The target is the P27 family phage terminase small subunit from Actinomycetes.

Target sequence: MTDTAPTPAPAPATLGEHGAALWDRLLTHLTFDVHELVILATACAMADKIAALDAAVAEDGYMVTSARGARRVHPAIAESRQLALAQARIFVALRVPQGYSTSQTPSGPLRQAQRRGMRGVQQLPRSA

Starting minibinder: SLDEKILELKDKIVNGVGKYLRAILGEGDEEAEKKIEKFVRELKNDPKIKTVDDMVAAVNKFLQ

Predicted starting complex, target first:
Amino acid sequence: MTDTAPTPAPAPATLGEHGAALWDRLLTHLTFDVHELVILATACAMADKIAALDAAVAEDGYMVTSARGARRVHPAIAESRQLALAQARIFVALRVPQGYSTSQTPSGPLRQAQRRGMRGVQQLPRSA
Amino acid sequence: SLDEKILELKDKIVNGVGKYLRAILGEGDEEAEKKIEKFVRELKNDPKIKTVDDMVAAVNKFLQ
């Protein structure tokens, strides 16, 4: 049991299930400076929006009927894609290794992208 | 806490947000650069911005 590493910052309260899970996973493995945490939280919040948009598409299907009767591609598809692109740009700018960003599966060996400090496991809770 | 660090280091944190917004939106858009500079100045000076959640909401709104 290793217990010498600092405790990661808790997920901001406005993150939903998907955002908080991503935040916790990233901070388990990576160290971020305080000035990076706001934009990191923004990227995590995008995961919640992406999940909600994707759920709407799963519920409604890829094609929907407008009020005028026309068949159209579900507008949430394009919105979800734009959020995923913005999220990926945030992770690239933060130099998050692709194996930690959840939306990407490496097809081969990961690049040496150790631009961030590696975080040790932190178990110590803080006094309230 | 993280919220306490926001209060202590607000200017540094907001400058960092601006750096990453420039990386996200691209360097070739003069209007985006002007909007980012204005947003950074406004965020630094907004007394309602006190927490990480406040800043995240502001950044999300700016990106929409």

Every structure and outcome here is computed rather than measured, so any statement about binding is a prediction from a modeled interface.

## Variant 1: M55→F

M55→F, in binder helix 3, ranks worse than the starting design, which remains the baseline. Methionine rests against target V38, whereas the phenylalanine variant cannot be placed reliably on the target. A large, rigid ring may fit poorly here.

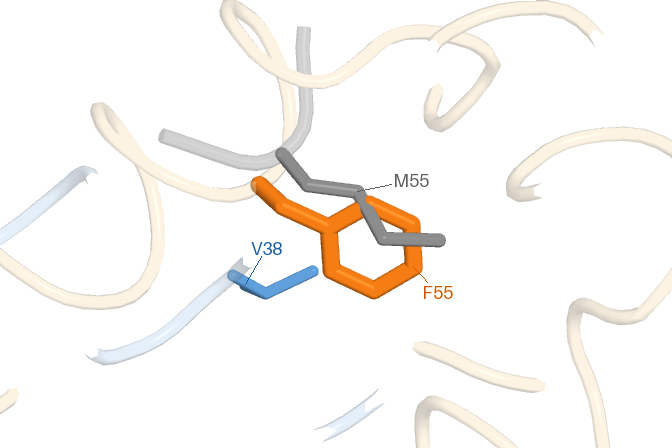
M55→F beside target V38, with the old side chain gray, the new one orange and the target residue blue. Here and below, any dashes link polar atoms that lie close in one sampled model; the description keeps to bonds found in a majority of the models.

## Variant 2: Y20→L

In helix 1, Y20→L ranks better and becomes the baseline. Leucine gives up tyrosine's hydrogen bond to target E36 and its contact with A93, but still touches E36, I39 and L94 and adds H35. Binder V17 also reaches target H35 and binder I24 reaches target A93, while binder V52 leaves target P12. The smaller side chain may let helix 1 settle more snugly.

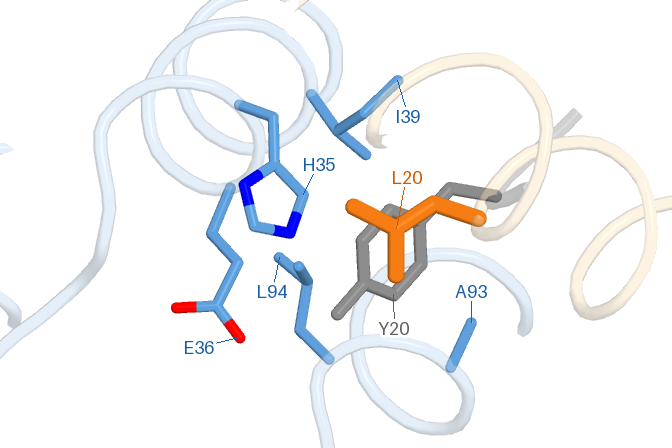
Y20→L among target H35, E36, I39, A93 and L94.

## Variant 3: M55→H

M55→H leaves the ranking about level and is not kept. Histidine holds the contact with target V38. Helix 3 gains contacts with target V38 and T42 while helix 1 loses some with V34, H35 and L37, and these shifts may cancel.

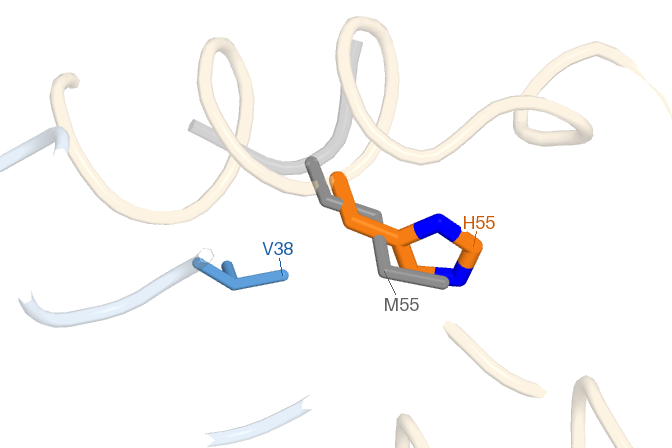
M55→H next to target V38.

## Variant 4: L20→Q and M55→Q

Together, L20→Q and M55→Q rank far worse. The baseline's leucine lies against target H35, E36, I39 and L94, and its methionine against V38, but the variant has no dependable binding mode. Polar amides probably suit this largely hydrophobic surface poorly, though neither mutation can be blamed alone.

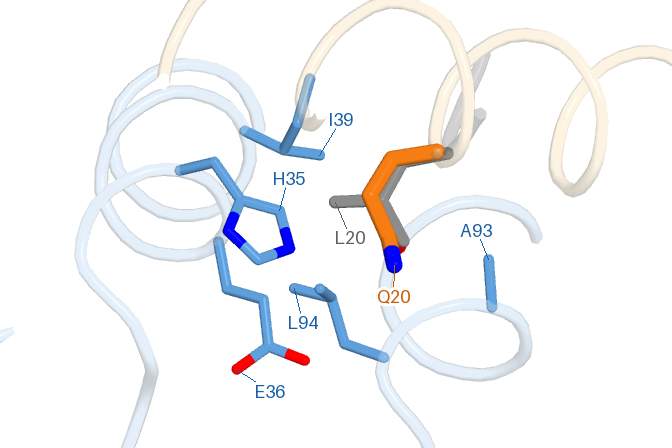
L20→Q with target H35, E36, I39, A93 and L94.

## Variant 5: L20→A and A23→G

The helix 1 pair L20→A and A23→G ranks far worse. Alanine removes most of the side chain that meets target I39 and L94, while binder A23 only grazes target A93 to begin with. The variant's placement is uncertain; lost packing and glycine's tendency to loosen helices are both plausible causes.

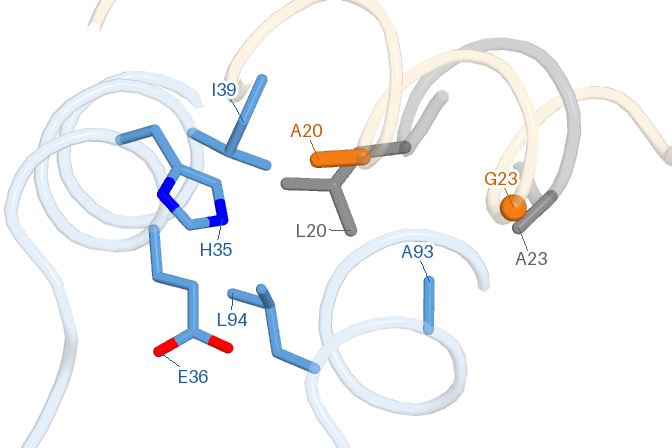
L20→A and A23→G facing target H35, E36, I39, A93 and L94.

## Variant 6: L2→N and L63→E

With L2→N in helix 1 and L63→E in helix 3, the design ranks far worse. Binder L2 nestles against target A9 and L37, but asparagine makes no lasting contact, and binder K5 loses target V34. Position 63 only skims target T42 either way. The contacts point toward the loss of L2, although the pair does not isolate it.

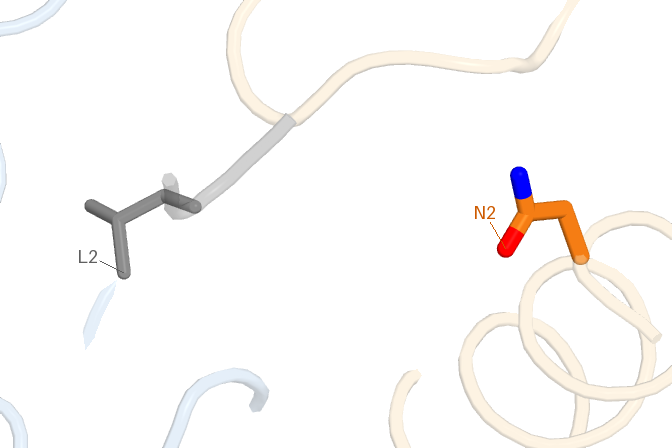
L2→N, with the old binder laid onto the new pose and no target residue near enough to draw.

## Variant 7: L20→M

L20→M ranks about the same, so leucine stays. Methionine keeps target H35, I39 and L94 and trades E36 for A93. Either medium-sized hydrophobic side chain appears to serve this patch.

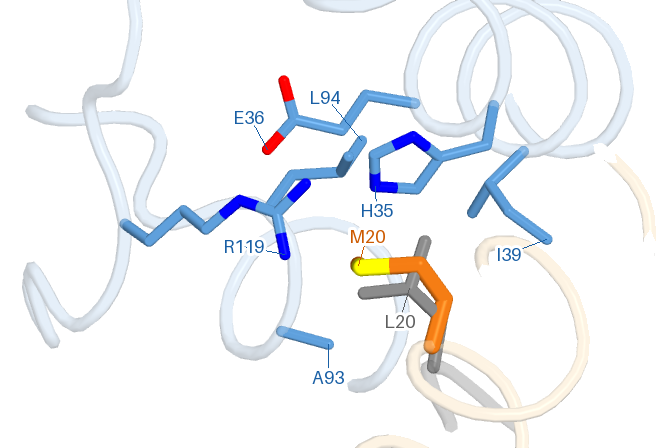
L20→M amid target H35, E36, I39, A93, L94 and R119.

## Variant 8: I24→V and M55→R

Combining I24→V in helix 1 with M55→R gives a far worse ranking. In the baseline, isoleucine meets target I90 and A93 and methionine meets V38; the variant finds no trustworthy position. Shorter reach at 24, a charge beside target V38, or both could be responsible.

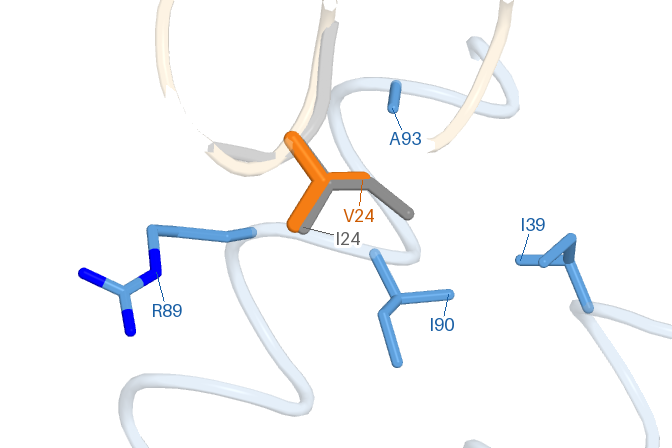
I24→V, laid onto the earlier design's pose, near target I39, R89, I90 and A93.

## Variant 9: A23→F

A23→F ranks worse. Alanine just brushes target A93, while phenylalanine presses against both V92 and A93. The added contact does not explain the decline.

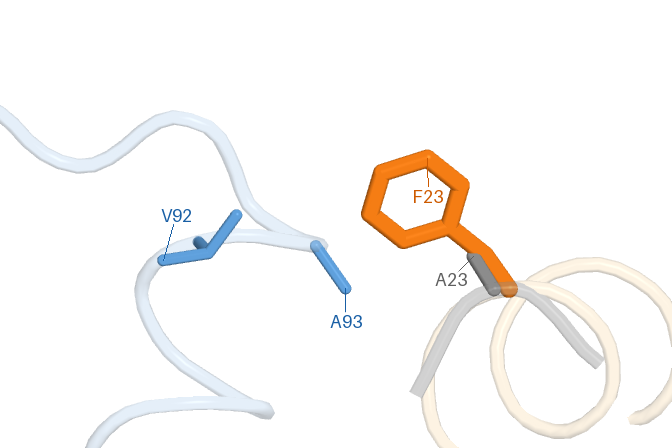
A23→F alongside target V92 and A93.

## Variant 10: V52→I

V52→I, in helix 3, ranks better and is carried forward. The baseline's valine has no persistent partner, whereas isoleucine reaches target P12, L37 and V38. One extra carbon seems enough to bridge the gap to this nonpolar patch.

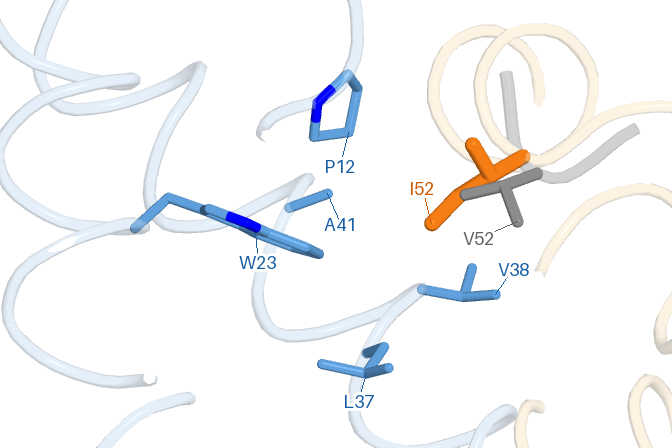
V52→I with target P12, W23, L37, V38 and A41.

## Variant 11: M55→L

The ranking hardly moves with M55→L, and the baseline keeps methionine. Both side chains touch target V38. Binder V56 now meets V38 too, and binder D53 hydrogen-bonds to the backbone of target A13, without evident benefit.

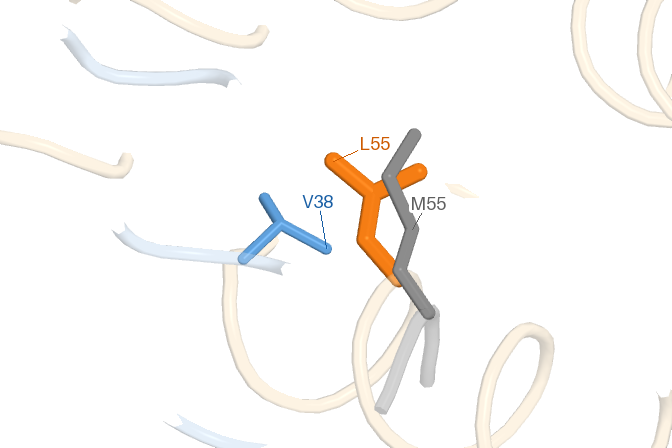
M55→L beside target V38.

## Variant 12: I24→D

Introducing I24→D makes the design rank far worse. Isoleucine sits against target R89, I90 and A93; with aspartate, the binder cannot be positioned with confidence. Despite the nearby arginine, this site probably favors nonpolar packing over a short, charged group that is costly to bury.

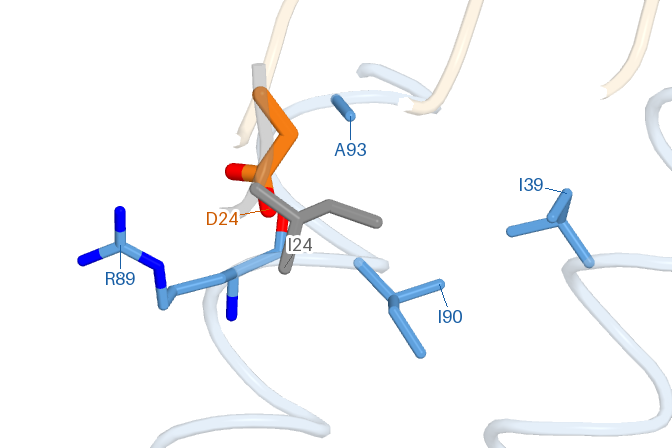
I24→D facing target I39, R89, I90 and A93.

## Variant 13: D46→N and M55→L

D46→N with M55→L ranks level with the baseline, and neither is kept. Binder position 46 lies in a loop and has no regular target partner in either form. Leucine again preserves the contact with target V38, joined by binder V56, much as when it is introduced alone.

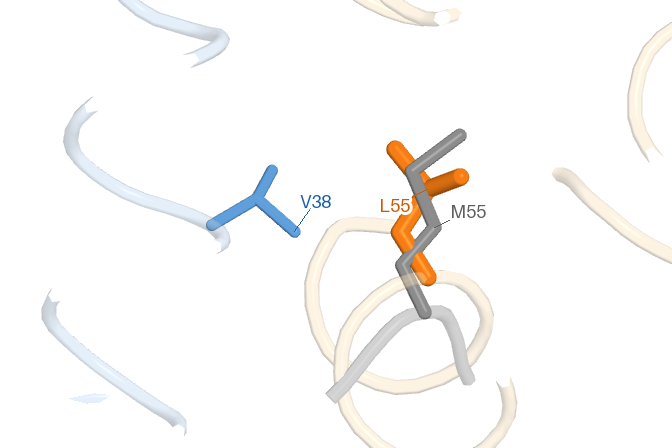
M55→L and the neighboring target V38.

## Variant 14: V56→L

In helix 3, V56→L ranks far worse. Valine sits on target A41, and the leucine variant has no reliable placement. The helices may approach so closely at this small target residue that a longer side chain forces them apart.

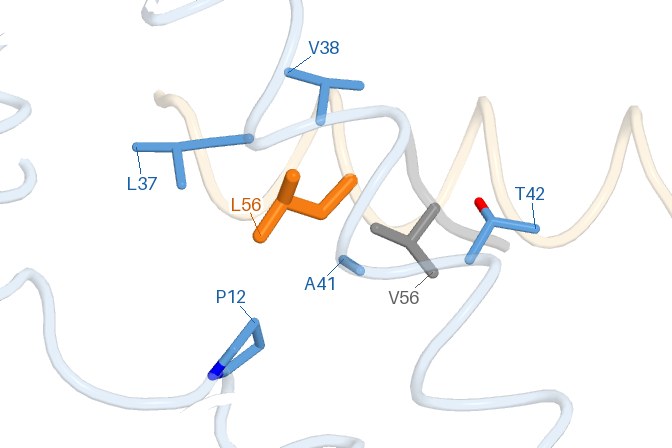
V56→L among target P12, L37, V38, A41 and T42.

## Variant 15: K34→R and V59→I

K34→R in helix 2 and V59→I in helix 3 rank better together, and both join the baseline. Binder position 34 makes no sustained target contact before or after, and position 59 keeps target I39 and T42. Binder I24 gains target I39, while binder I52 exchanges target L37 for A41. Fuller packing at 59 is a plausible cause, but it is not tested alone.

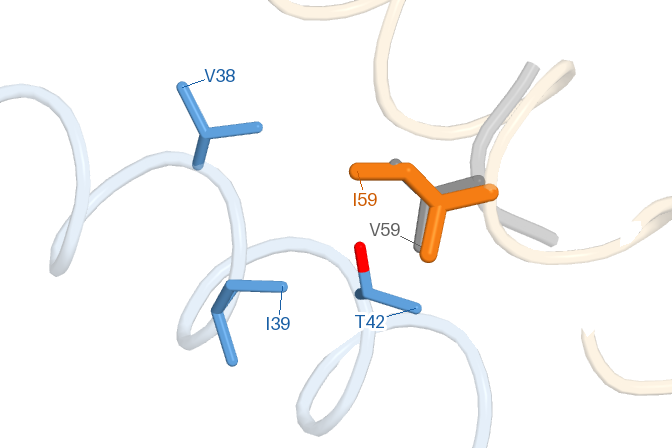
V59→I near target V38, I39 and T42.

## Variant 16: A23→E and N60→S

The design carrying A23→E and N60→S ranks better, and both mutations are kept. Glutamate replaces a glancing contact with target A93 by a salt bridge to target R95. In helix 3, position 60 stays marginal, brushing target T42, A45 and M46 before and T42 and K49 after. The charge pair may account for the gain, though serine could contribute.

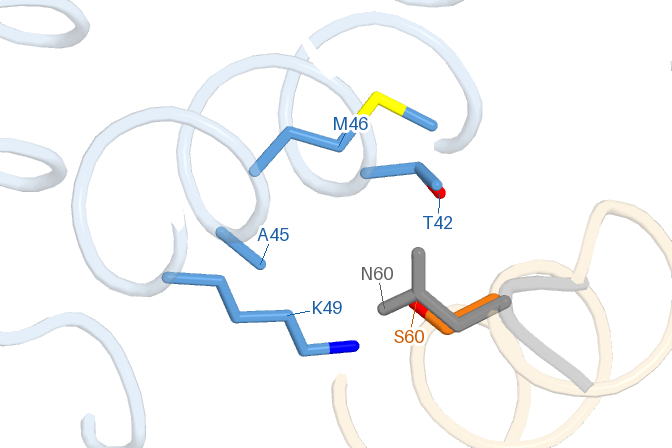
N60→S with target T42, A45, M46 and K49.

## Variant 17: I24→M and I52→L

I24→M plus I52→L ranks worse and is dropped. Methionine keeps target R89 and I90 but loses I39 and A93, and binder I59 also loses target I39. Leucine at 52 retains target P12, V38 and A41. Thinner packing around 24 may be the cause, but the two effects are not separated.

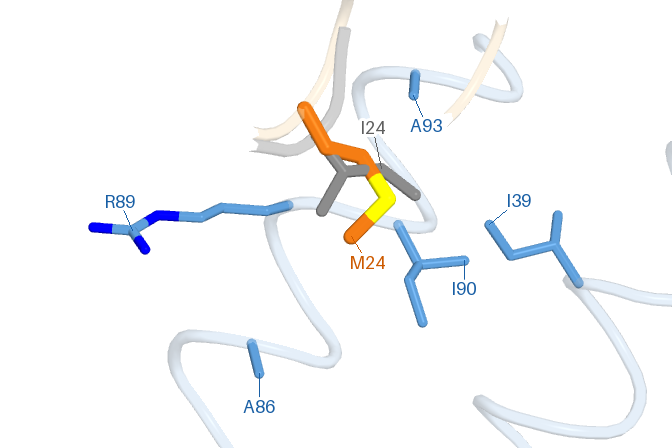
I24→M amid target I39, A86, R89, I90 and A93.

## The resulting design and the target's preferences

Variant 16 is the best overall. It carries Y20→L, A23→E, K34→R, V52→I, V59→I and N60→S, ranks far better than the start, and has a confidently predicted interface.

Final sequence: SLDEKILELKDKIVNGVGKLLREILGEGDEEAERKIEKFVRELKNDPKIKTIDDMVAAISKFLQ

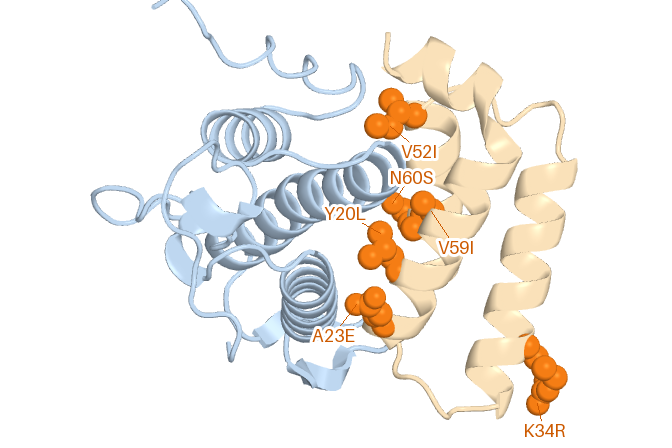
The final complex, with the target pale blue, the binder pale orange and side chains that differ from the start as orange spheres.

The predictions favor a mostly aliphatic face built from binder helices 1 and 3. On helix 1, L2 covers target W23, V34 and L37, while binder K5, I13 and V17 line target V34, H35 and V38. Position 20 does best with leucine or methionine against target H35, I39 and L94, and position 24 with isoleucine against target I39, R89, I90 and A93. Glutamate at 23 pairs with target R95, although its benefit is seen only alongside N60→S.

On helix 3, side-chain size appears to matter closely. The predictions favor isoleucine at 52 to reach target P12 and V38, valine at 56 over target A41 and, less certainly, isoleucine at 59 against target I39 and T42. Position 55 accepts methionine, leucine or histidine beside target V38, and binder D53 hydrogen-bonds to target T14.

The predictions disfavor phenylalanine at 23 or 55, leucine at 56 and aspartate at 24. Paired mutations also caution against trimming the hydrophobic face or replacing its residues with amide or charged side chains.